The target was a phage head-tail adaptor.

Target sequence: MKVSMSELRHRISILRPVTDTDDEGNILSSSAQEISKAWALVLPFAAKISDGYAEKVQEVDYRIVIRYRADVRVTDRIRWGDKTLTPIAPPYPLGGKKQWLVMECRELVEDG

Starting antibody Fv, numbered sequentially along each chain: VH: EVQLQQSGPELVKPGASVKISCKASGYTFTKHAMNWMKQSPEKSLEWIGEINTSSGSTTDNQKFKAKATLTVDKSSSTAYMQLKSLTSEDSAVYYCARDNMNYWGQGTSVTVSS VL: DIVLTQSPASLAVSLGQRATISCRASESVSQGSYSYLQWYQQKPGQPPKVLIYAGSKLASGVPARFSGSGSGTDFSLNIHPVEEDDIAMYFCQQESKMPITFGGGTKLEIK

The two are predicted to dock like this:
Amino acid sequence: MKVSMSELRHRISILRPVTDTDDEGNILSSSAQEISKAWALVLPFAAKISDGYAEKVQEVDYRIVIRYRADVRVTDRIRWGDKTLTPIAPPYPLGGKKQWLVMECRELVEDG
Amino acid sequence: EVQLQQSGPELVKPGASVKISCKASGYTFTKHAMNWMKQSPEKSLEWIGEINTSSGSTTDNQKFKAKATLTVDKSSSTAYMQLKSLTSEDSAVYYCARDNMNYWGQGTSVTVSS
Amino acid sequence: DIVLTQSPASLAVSLGQRATISCRASESVSQGSYSYLQWYQQKPGQPPKVLIYAGSKLASGVPARFSGSGSGTDFSLNIHPVEEDDIAMYFCQQESKMPITFGGGTKLEIK
């Protein structure tokens, strides 16, 4: 896959979850703080027919490409418009080169 | 508090180059991209581009690709913009701004006298 | 590039009255219900200051007499009641698609 700077035309926000816990590790609250913004190529995956309910949890909805950076975590969230996306695997450099960062994401439902 | 302090006014001749600095303080410099804008007299703002302050890579408005070069010095938390081959059309106030545009430098006036 | 057209270019309003500034985009700057449109105030000799982000959300420290509305291609900044401190230039700005673009500005004066 070849990427050019002119293709990074969409604005996204990178959000970092902040979780409060009690002394026993129970979740008291969680939120996400915008740590930065980026220009991105946003590629929706083609719809595919799946015959298993459990398999849909692992499907990639979007591939997000930004300029390479080392500080994006698999636990971060991506806001694009009114969508919240979450990486399903650690972000990786395209072709192993530190030029483009690829995030394969699914859309997260906020009440889940 | 977040501050972006730009270098002072420049009076230059056509054909010359100028390098504008934008020194950041009050936050971790490498965690936020830096944007640059041009504001000509009587005109709206124009976005020149954005530089990733950790990697040094840029996202440029194609209109300014040949005119402006963006760089950073991480050790001094300073972003730079070099404008080359100056003409009277480059006379403007230039601003740096952090990637969320909530924090702007005070502006640097560049005057190109012909 | 997305062109933002502001109207009017200049506006004179009596103290205490309502000022309304329009921003029209050449294509949608919204993605679903989220709008990538900001409003800025700029006083002479100063950098722009954000007033409204995401089309309608009030930035921190900005008085509630400023409000933003609209979606898609049509947006408005409303100032009510207008105070003497509001004499400034006002710009809309989009970041829906690269490059970032700004409106041509609207000068607000008190008559």

No experiments lie behind this account: every structure was computed, and every statement about binding is a prediction.

The first round combined light-chain S33V/Y36H, both in CDR-L1. S33 had hydrogen-bonded to the target's D82, through its backbone as well as its side chain, while Y36 lay against the target's R11 and G81 and hydrogen-bonded to their backbones. The pair was predicted to impair binding severely, and the starting design remained the parent. The variant had no reliable docked structure from which to read contacts. Valine lacks serine's hydroxyl and histidine falls short of tyrosine's reach, so either could have undone the polar contacts here.

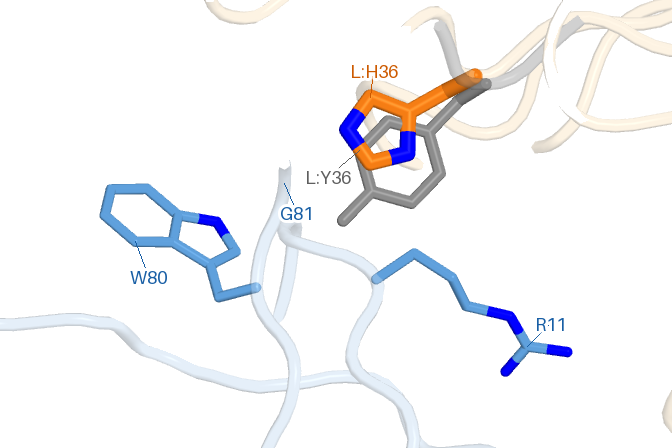
Light-chain Y36H laid onto the parent's pose near target R11, W80 and G81, with the old side chain gray, the new one orange and target residues blue. Throughout, dashed lines are the polar contacts of just the one model drawn; the text goes by what most predictions agree on, which may be fewer bonds.

Round two tried heavy-chain H32W in CDR-H1, where the histidine had only grazed the target's I35. Predicted binding was essentially unchanged, and the substitution was not kept. The tryptophan merely brushed the target's E34. Nearby, heavy-chain D99 traded its backbone hydrogen bond to target R11 for a salt bridge and came to rest against target K37. The larger ring seemed to have room but little to grip.

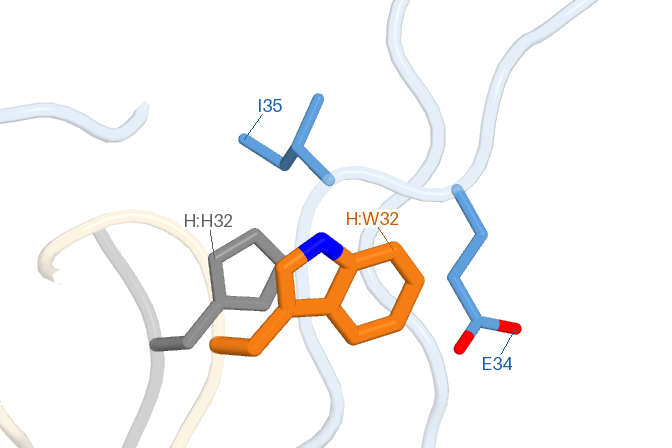
Heavy-chain H32W with target E34 and I35.

Next came light-chain S33G on its own, at the serine that hydrogen-bonded to the target's D82. This variant was predicted to bind far more weakly and was dropped. It could not be placed on the target with confidence. Glycine can still make a backbone hydrogen bond, but it has no hydroxyl and allows the chain more freedom, so it may have loosened the stretch of CDR-L1 that met D82. The valine tried earlier had also lacked the hydroxyl, though it had not been tested alone.

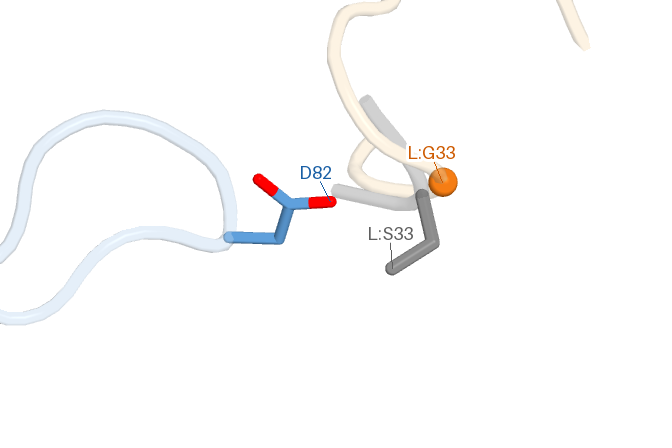
Light-chain S33G laid onto the parent's pose beside target D82.

Round four paired heavy-chain S57V with light-chain Y34H. S57, in CDR-H2, had rested against the target's R67, and Y34, in CDR-L1, had lain across the target's R79, G81 and D82. A large loss of binding was predicted, so the parent stood. No dependable pose emerged. A smaller, more polar ring might have covered that patch poorly, or a branched valine might have crowded R67; the round could not distinguish the two.

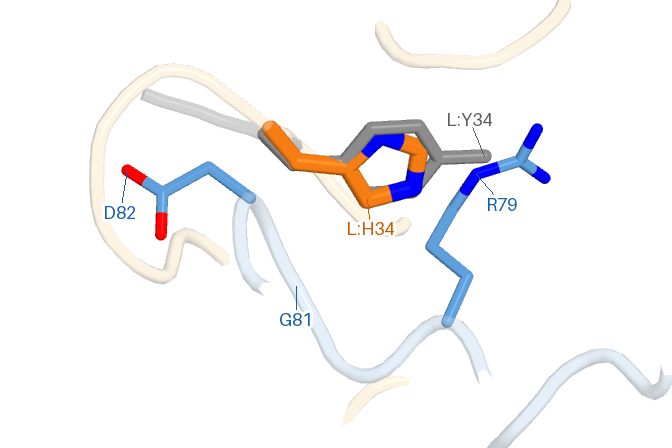
Light-chain Y34H laid onto the parent's pose with target R79, G81 and D82.

In CDR-L3, light-chain K97Q/M98Y altered neighboring residues that both faced the target's R9 and W39, the lysine only marginally and the methionine in close contact. Together they were predicted to impair binding, and neither was retained. The modelled placement was again uncertain. A rigid tyrosine may have fitted less readily than a flexible methionine beside W39, but the lysine's charge had been removed at the same time.

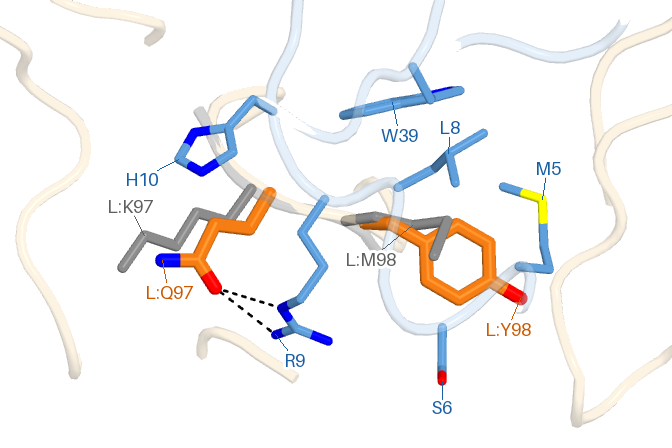
Light-chain M98Y and K97Q with target M5, S6, L8, R9, H10 and W39.

The sixth round trimmed CDR-H2 with heavy-chain S54A/S57G. S54 had made no consistent contact with the target, whereas S57 leaned on the target's R67. The variant was predicted to bind more weakly than the parent and was set aside. Without a trustworthy pose, the contacts offered no explanation. Removing both hydroxyls could have altered the loop's shape, since even a residue that does not touch the target may support those that do.

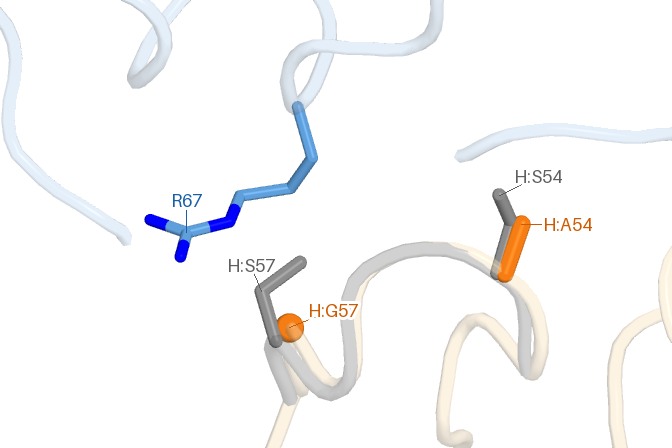
Heavy-chain S57G and S54A laid onto the parent's pose near target R67.

Round seven brought back heavy-chain H32W, now as H32W/S55E. H32 had made only glancing contact with the target's I35, and S55, in CDR-H2, with the target's Y68. The combination was predicted to improve binding and became the new parent. W32 skimmed the target's E34 and S36, E55 settled against the target's R69, and heavy-chain D99 made the same switch to a salt bridge with target R11 as before. Because H32W alone had been neutral on the same parent, the glutamate was the likelier source of the gain. A longer, negatively charged side chain plausibly suited a surface bearing R67 and R69, although E55 formed no salt bridge in this model.

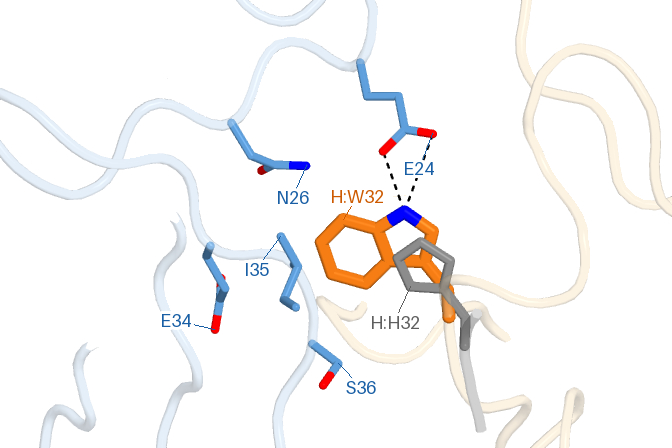
Heavy-chain H32W with target E24, N26, E34, I35 and S36.

On that background, round eight introduced heavy-chain W32N/S57G. The tryptophan had been only loosely associated with the target's E34 and S36, and S57 by now just grazed the target's R67. This variant was predicted to bind more tightly, and it took over as the parent. N32 hydrogen-bonded to the backbone of target I35, while G57 stayed at the fringe of R67. Heavy-chain K31 gained a backbone hydrogen bond to target R69, heavy-chain N52 moved against R67, and heavy-chain D99 returned from its salt bridge to a backbone hydrogen bond with target R11. Heavy-chain E55 left R69, and light-chain S33 lost its side-chain bond to target D82, so that bond was evidently not indispensable.

A small amide may have suited the backbone of the target's strand better than a large ring, and glycine may have let CDR-H2 settle closer. Neither substitution could be credited separately, however, and S57G had earlier been part of an unfavorable pair.

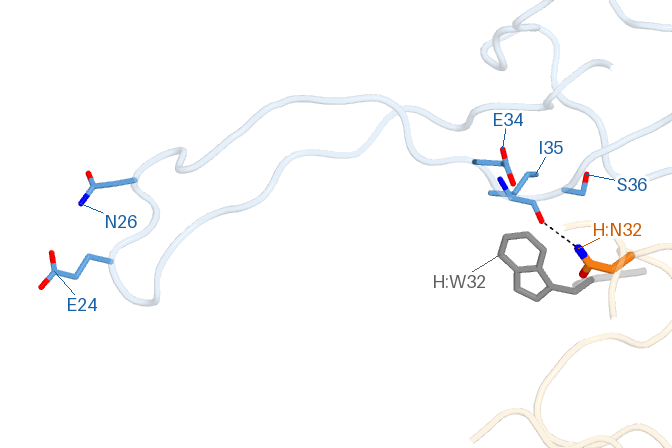
Heavy-chain W32N with target E24, N26, E34, I35 and S36.

Round nine made heavy-chain E50P/T58G in CDR-H2. E50 had formed a salt bridge with the target's R11, and the backbone of T58 had hydrogen-bonded to the target's R67. The prediction was for weaker binding, and the parent was retained. P50 only brushed target W39, and G58 had no persistent contact. Other heavy-chain contacts went too: N52 with target R67, T59 with W39, and D99 with S36. Losing the charge partner for R11 was a likely cost, but introducing both a proline and a glycine could also have distorted the loop.

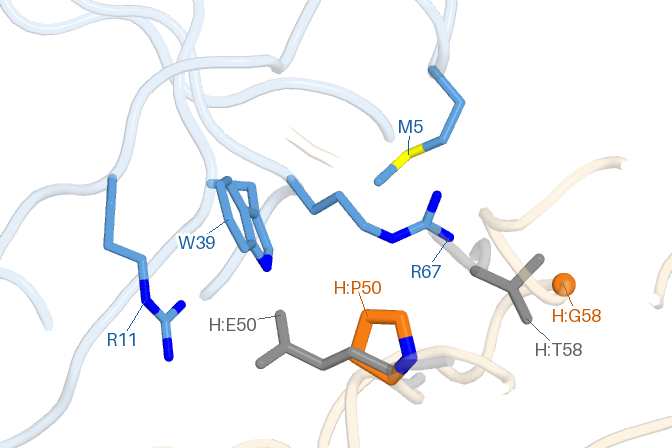
Heavy-chain E50P and T58G with target M5, R11, W39 and R67.

The tenth round tested heavy-chain G57L/N100A. G57 had sat at the edge of the target's R67, and N100, in CDR-H3, had lain against the target's K37. These substitutions were predicted to impair binding greatly and were discarded. The antibody docked in a different way, with L57 just reaching target R79 and A100 against target R11 and W39. Leucine may have been too bulky for the original arrangement, or the asparagine may have helped hold it. The new hydrophobic contacts belonged to another pose and did not compensate.

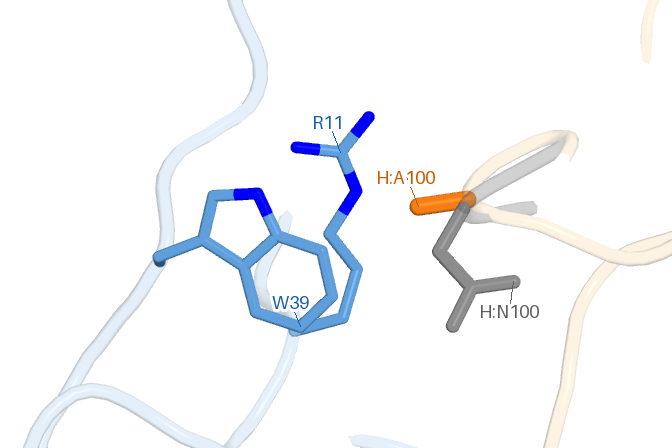
Heavy-chain N100A with target R11 and W39, the parent laid onto the new pose.

Light-chain Q31T followed. The glutamine, in CDR-L1, had lain along the target's W80 and G81, hydrogen-bonded to the backbone of W80, and paired its own backbone with that of target D82. With threonine there, the antibody was predicted to bind much more weakly, and the glutamine stayed. The pose changed again: T31 now contacted target R67 and R69 and hydrogen-bonded to the backbone of Y68, a patch previously met by the heavy chain. A short, branched side chain probably could not reproduce glutamine's reach along the W80 to D82 segment.

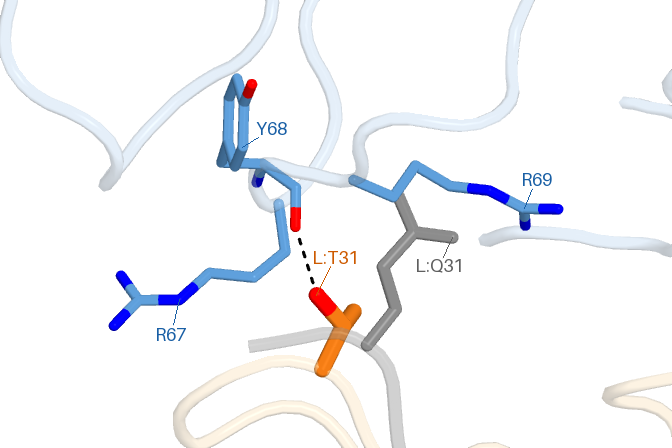
Light-chain Q31T with target R67, Y68 and R69, the parent laid onto the new pose.

Round twelve changed only light-chain M98Q, at the CDR-L3 methionine resting on the target's W39. It was predicted to improve binding and was carried forward as the parent. Q98 kept the W39 contact and added a hydrogen bond to the backbone of target L8, although light-chain Q31 lost its bond to the backbone of target W80. Glutamine is about as long and flexible as methionine but ends in an amide, which probably let it fill the same space while satisfying a polar backbone group. The tyrosine tried earlier alongside K97Q would have been bulkier and less adaptable.

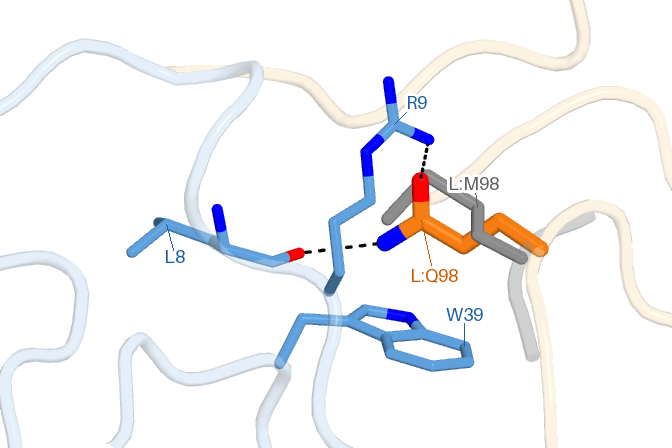
Light-chain M98Q with target L8, R9 and W39.

Heavy-chain K31E then reversed a charge in CDR-H1. The lysine had lain against the target's D71 and made a backbone hydrogen bond to target R69, while sitting close to the like-charged target R16. The reversal was predicted to impair binding sharply and was rejected. No convincing complex was obtained. Any relief of repulsion from R16 may have been outweighed by placing a carboxylate next to D71, a reminder to consider every charged neighbor of a position.

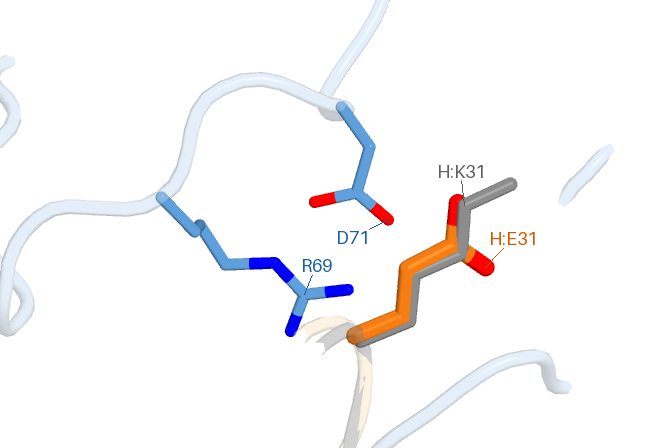
Heavy-chain K31E laid onto the parent's pose near target R69 and D71.

Round fourteen shortened an acidic residue in CDR-L3 with light-chain E95D. The glutamate had lain against the target's R11 and K37 and formed salt bridges with both. Predicted binding hardly moved, and the parent kept E95. Aspartate preserved the salt bridges and the packing against R11, though not that against K37, and heavy-chain D99 picked up a hydrogen bond to target S36. The charge appeared to matter more than the exact length, perhaps because arginine and lysine can flex to meet it.

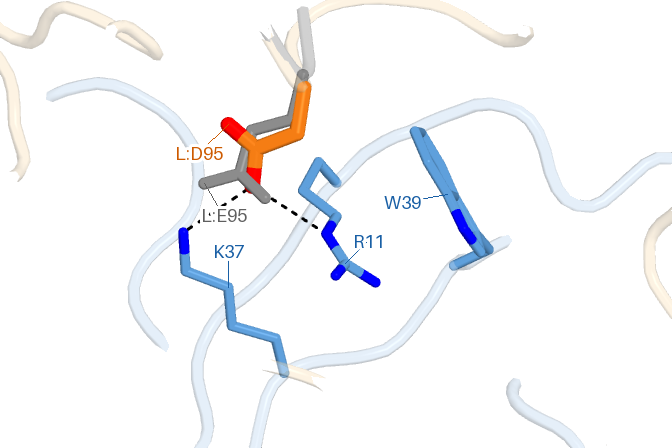
Light-chain E95D with target R11, K37 and W39.

Heavy-chain E55W revisited CDR-H2. In the current parent, E55 lay against the target's R67 and Y68 and formed a salt bridge with R67. The tryptophan variant was predicted to bind far more weakly and was not pursued. Its position on the target was unresolved. Although tryptophan can stack on arginine, here it removed the complementary charge and added considerable bulk. Together with the earlier comparison to serine, this suggested that the site favored an acid over size alone.

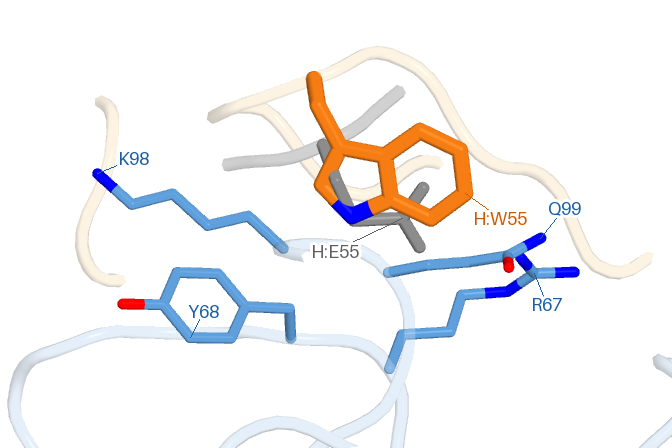
Heavy-chain E55W laid onto the parent's pose with target R67, Y68, K98 and Q99.

Round sixteen combined heavy-chain T58N with light-chain Y34R. The backbone of T58 had hydrogen-bonded to the target's R67, and Y34 had covered the target's R79, G81 and D82. Binding was predicted to be much weaker, leaving the parent in place. The variant yielded no credible pose. Arginine might have paired with D82, but it also brought positive charge toward R79 and removed a flat ring. As with the earlier histidine at this position, the accompanying heavy-chain substitution could have shared the blame.

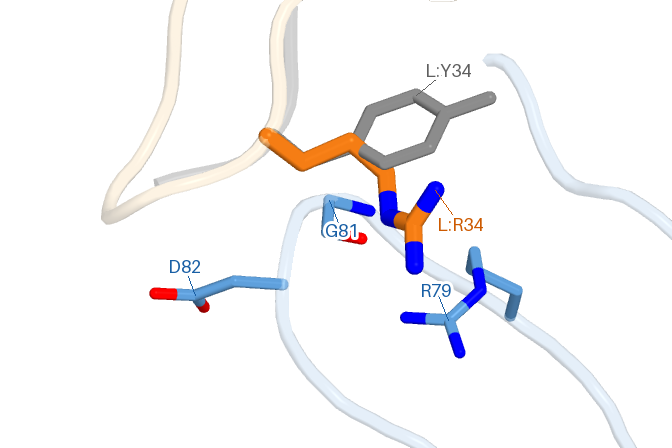
Light-chain Y34R laid onto the parent's pose with target R79, G81 and D82.

The best design overall was the parent from round twelve, which differed from the start by heavy-chain H32N/S55E/S57G and light-chain M98Q. It had a confidently modelled interface and was predicted to bind far more tightly than the starting antibody.

Its sequence: VH: EVQLQQSGPELVKPGASVKISCKASGYTFTKNAMNWMKQSPEKSLEWIGEINTSEGGTTDNQKFKAKATLTVDKSSSTAYMQLKSLTSEDSAVYYCARDNMNYWGQGTSVTVSS VL: DIVLTQSPASLAVSLGQRATISCRASESVSQGSYSYLQWYQQKPGQPPKVLIYAGSKLASGVPARFSGSGSGTDFSLNIHPVEEDDIAMYFCQQESKQPITFGGGTKLEIK

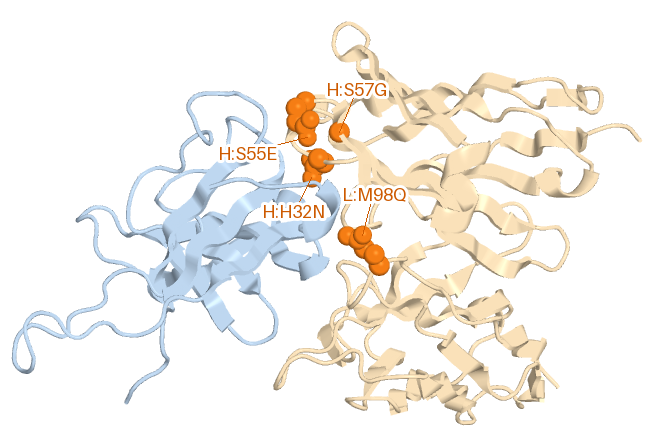
The whole final complex, with the target pale blue, the antibody pale orange and the side chains that differ from the start as orange spheres.

The predictions favored acidic side chains facing this target's basic strand residues: heavy-chain E50 at R11, light-chain E95 or an aspartate between R11 and K37, and heavy-chain E55 at R67. Heavy-chain D99 and N100 also lay against K37. Heavy-chain position 31 was the exception, where lysine was preferred to glutamate beside target D71. Amides that reached the target's backbone also featured, most clearly light-chain Q98, which bonded to L8 while covering W39 alongside light-chain I100 and heavy-chain T59, and less certainly heavy-chain N32 at I35.

Around the target's R79 to D82, the predictions favored leaving CDR-L1 intact, with a long amide at light-chain Q31, a serine at S33 and tyrosines at Y34 and Y36, although the tyrosines were only ever replaced in combinations. They argued against shortening Q31, putting glycine at light-chain 33, or exchanging the acid at heavy-chain 55 for a large aromatic. More tentatively, they favored a small residue at heavy-chain 57 and keeping E50 and T58. Added bulk never by itself improved predicted binding; the gains came with well-placed charges and hydrogen bonds in the existing pose.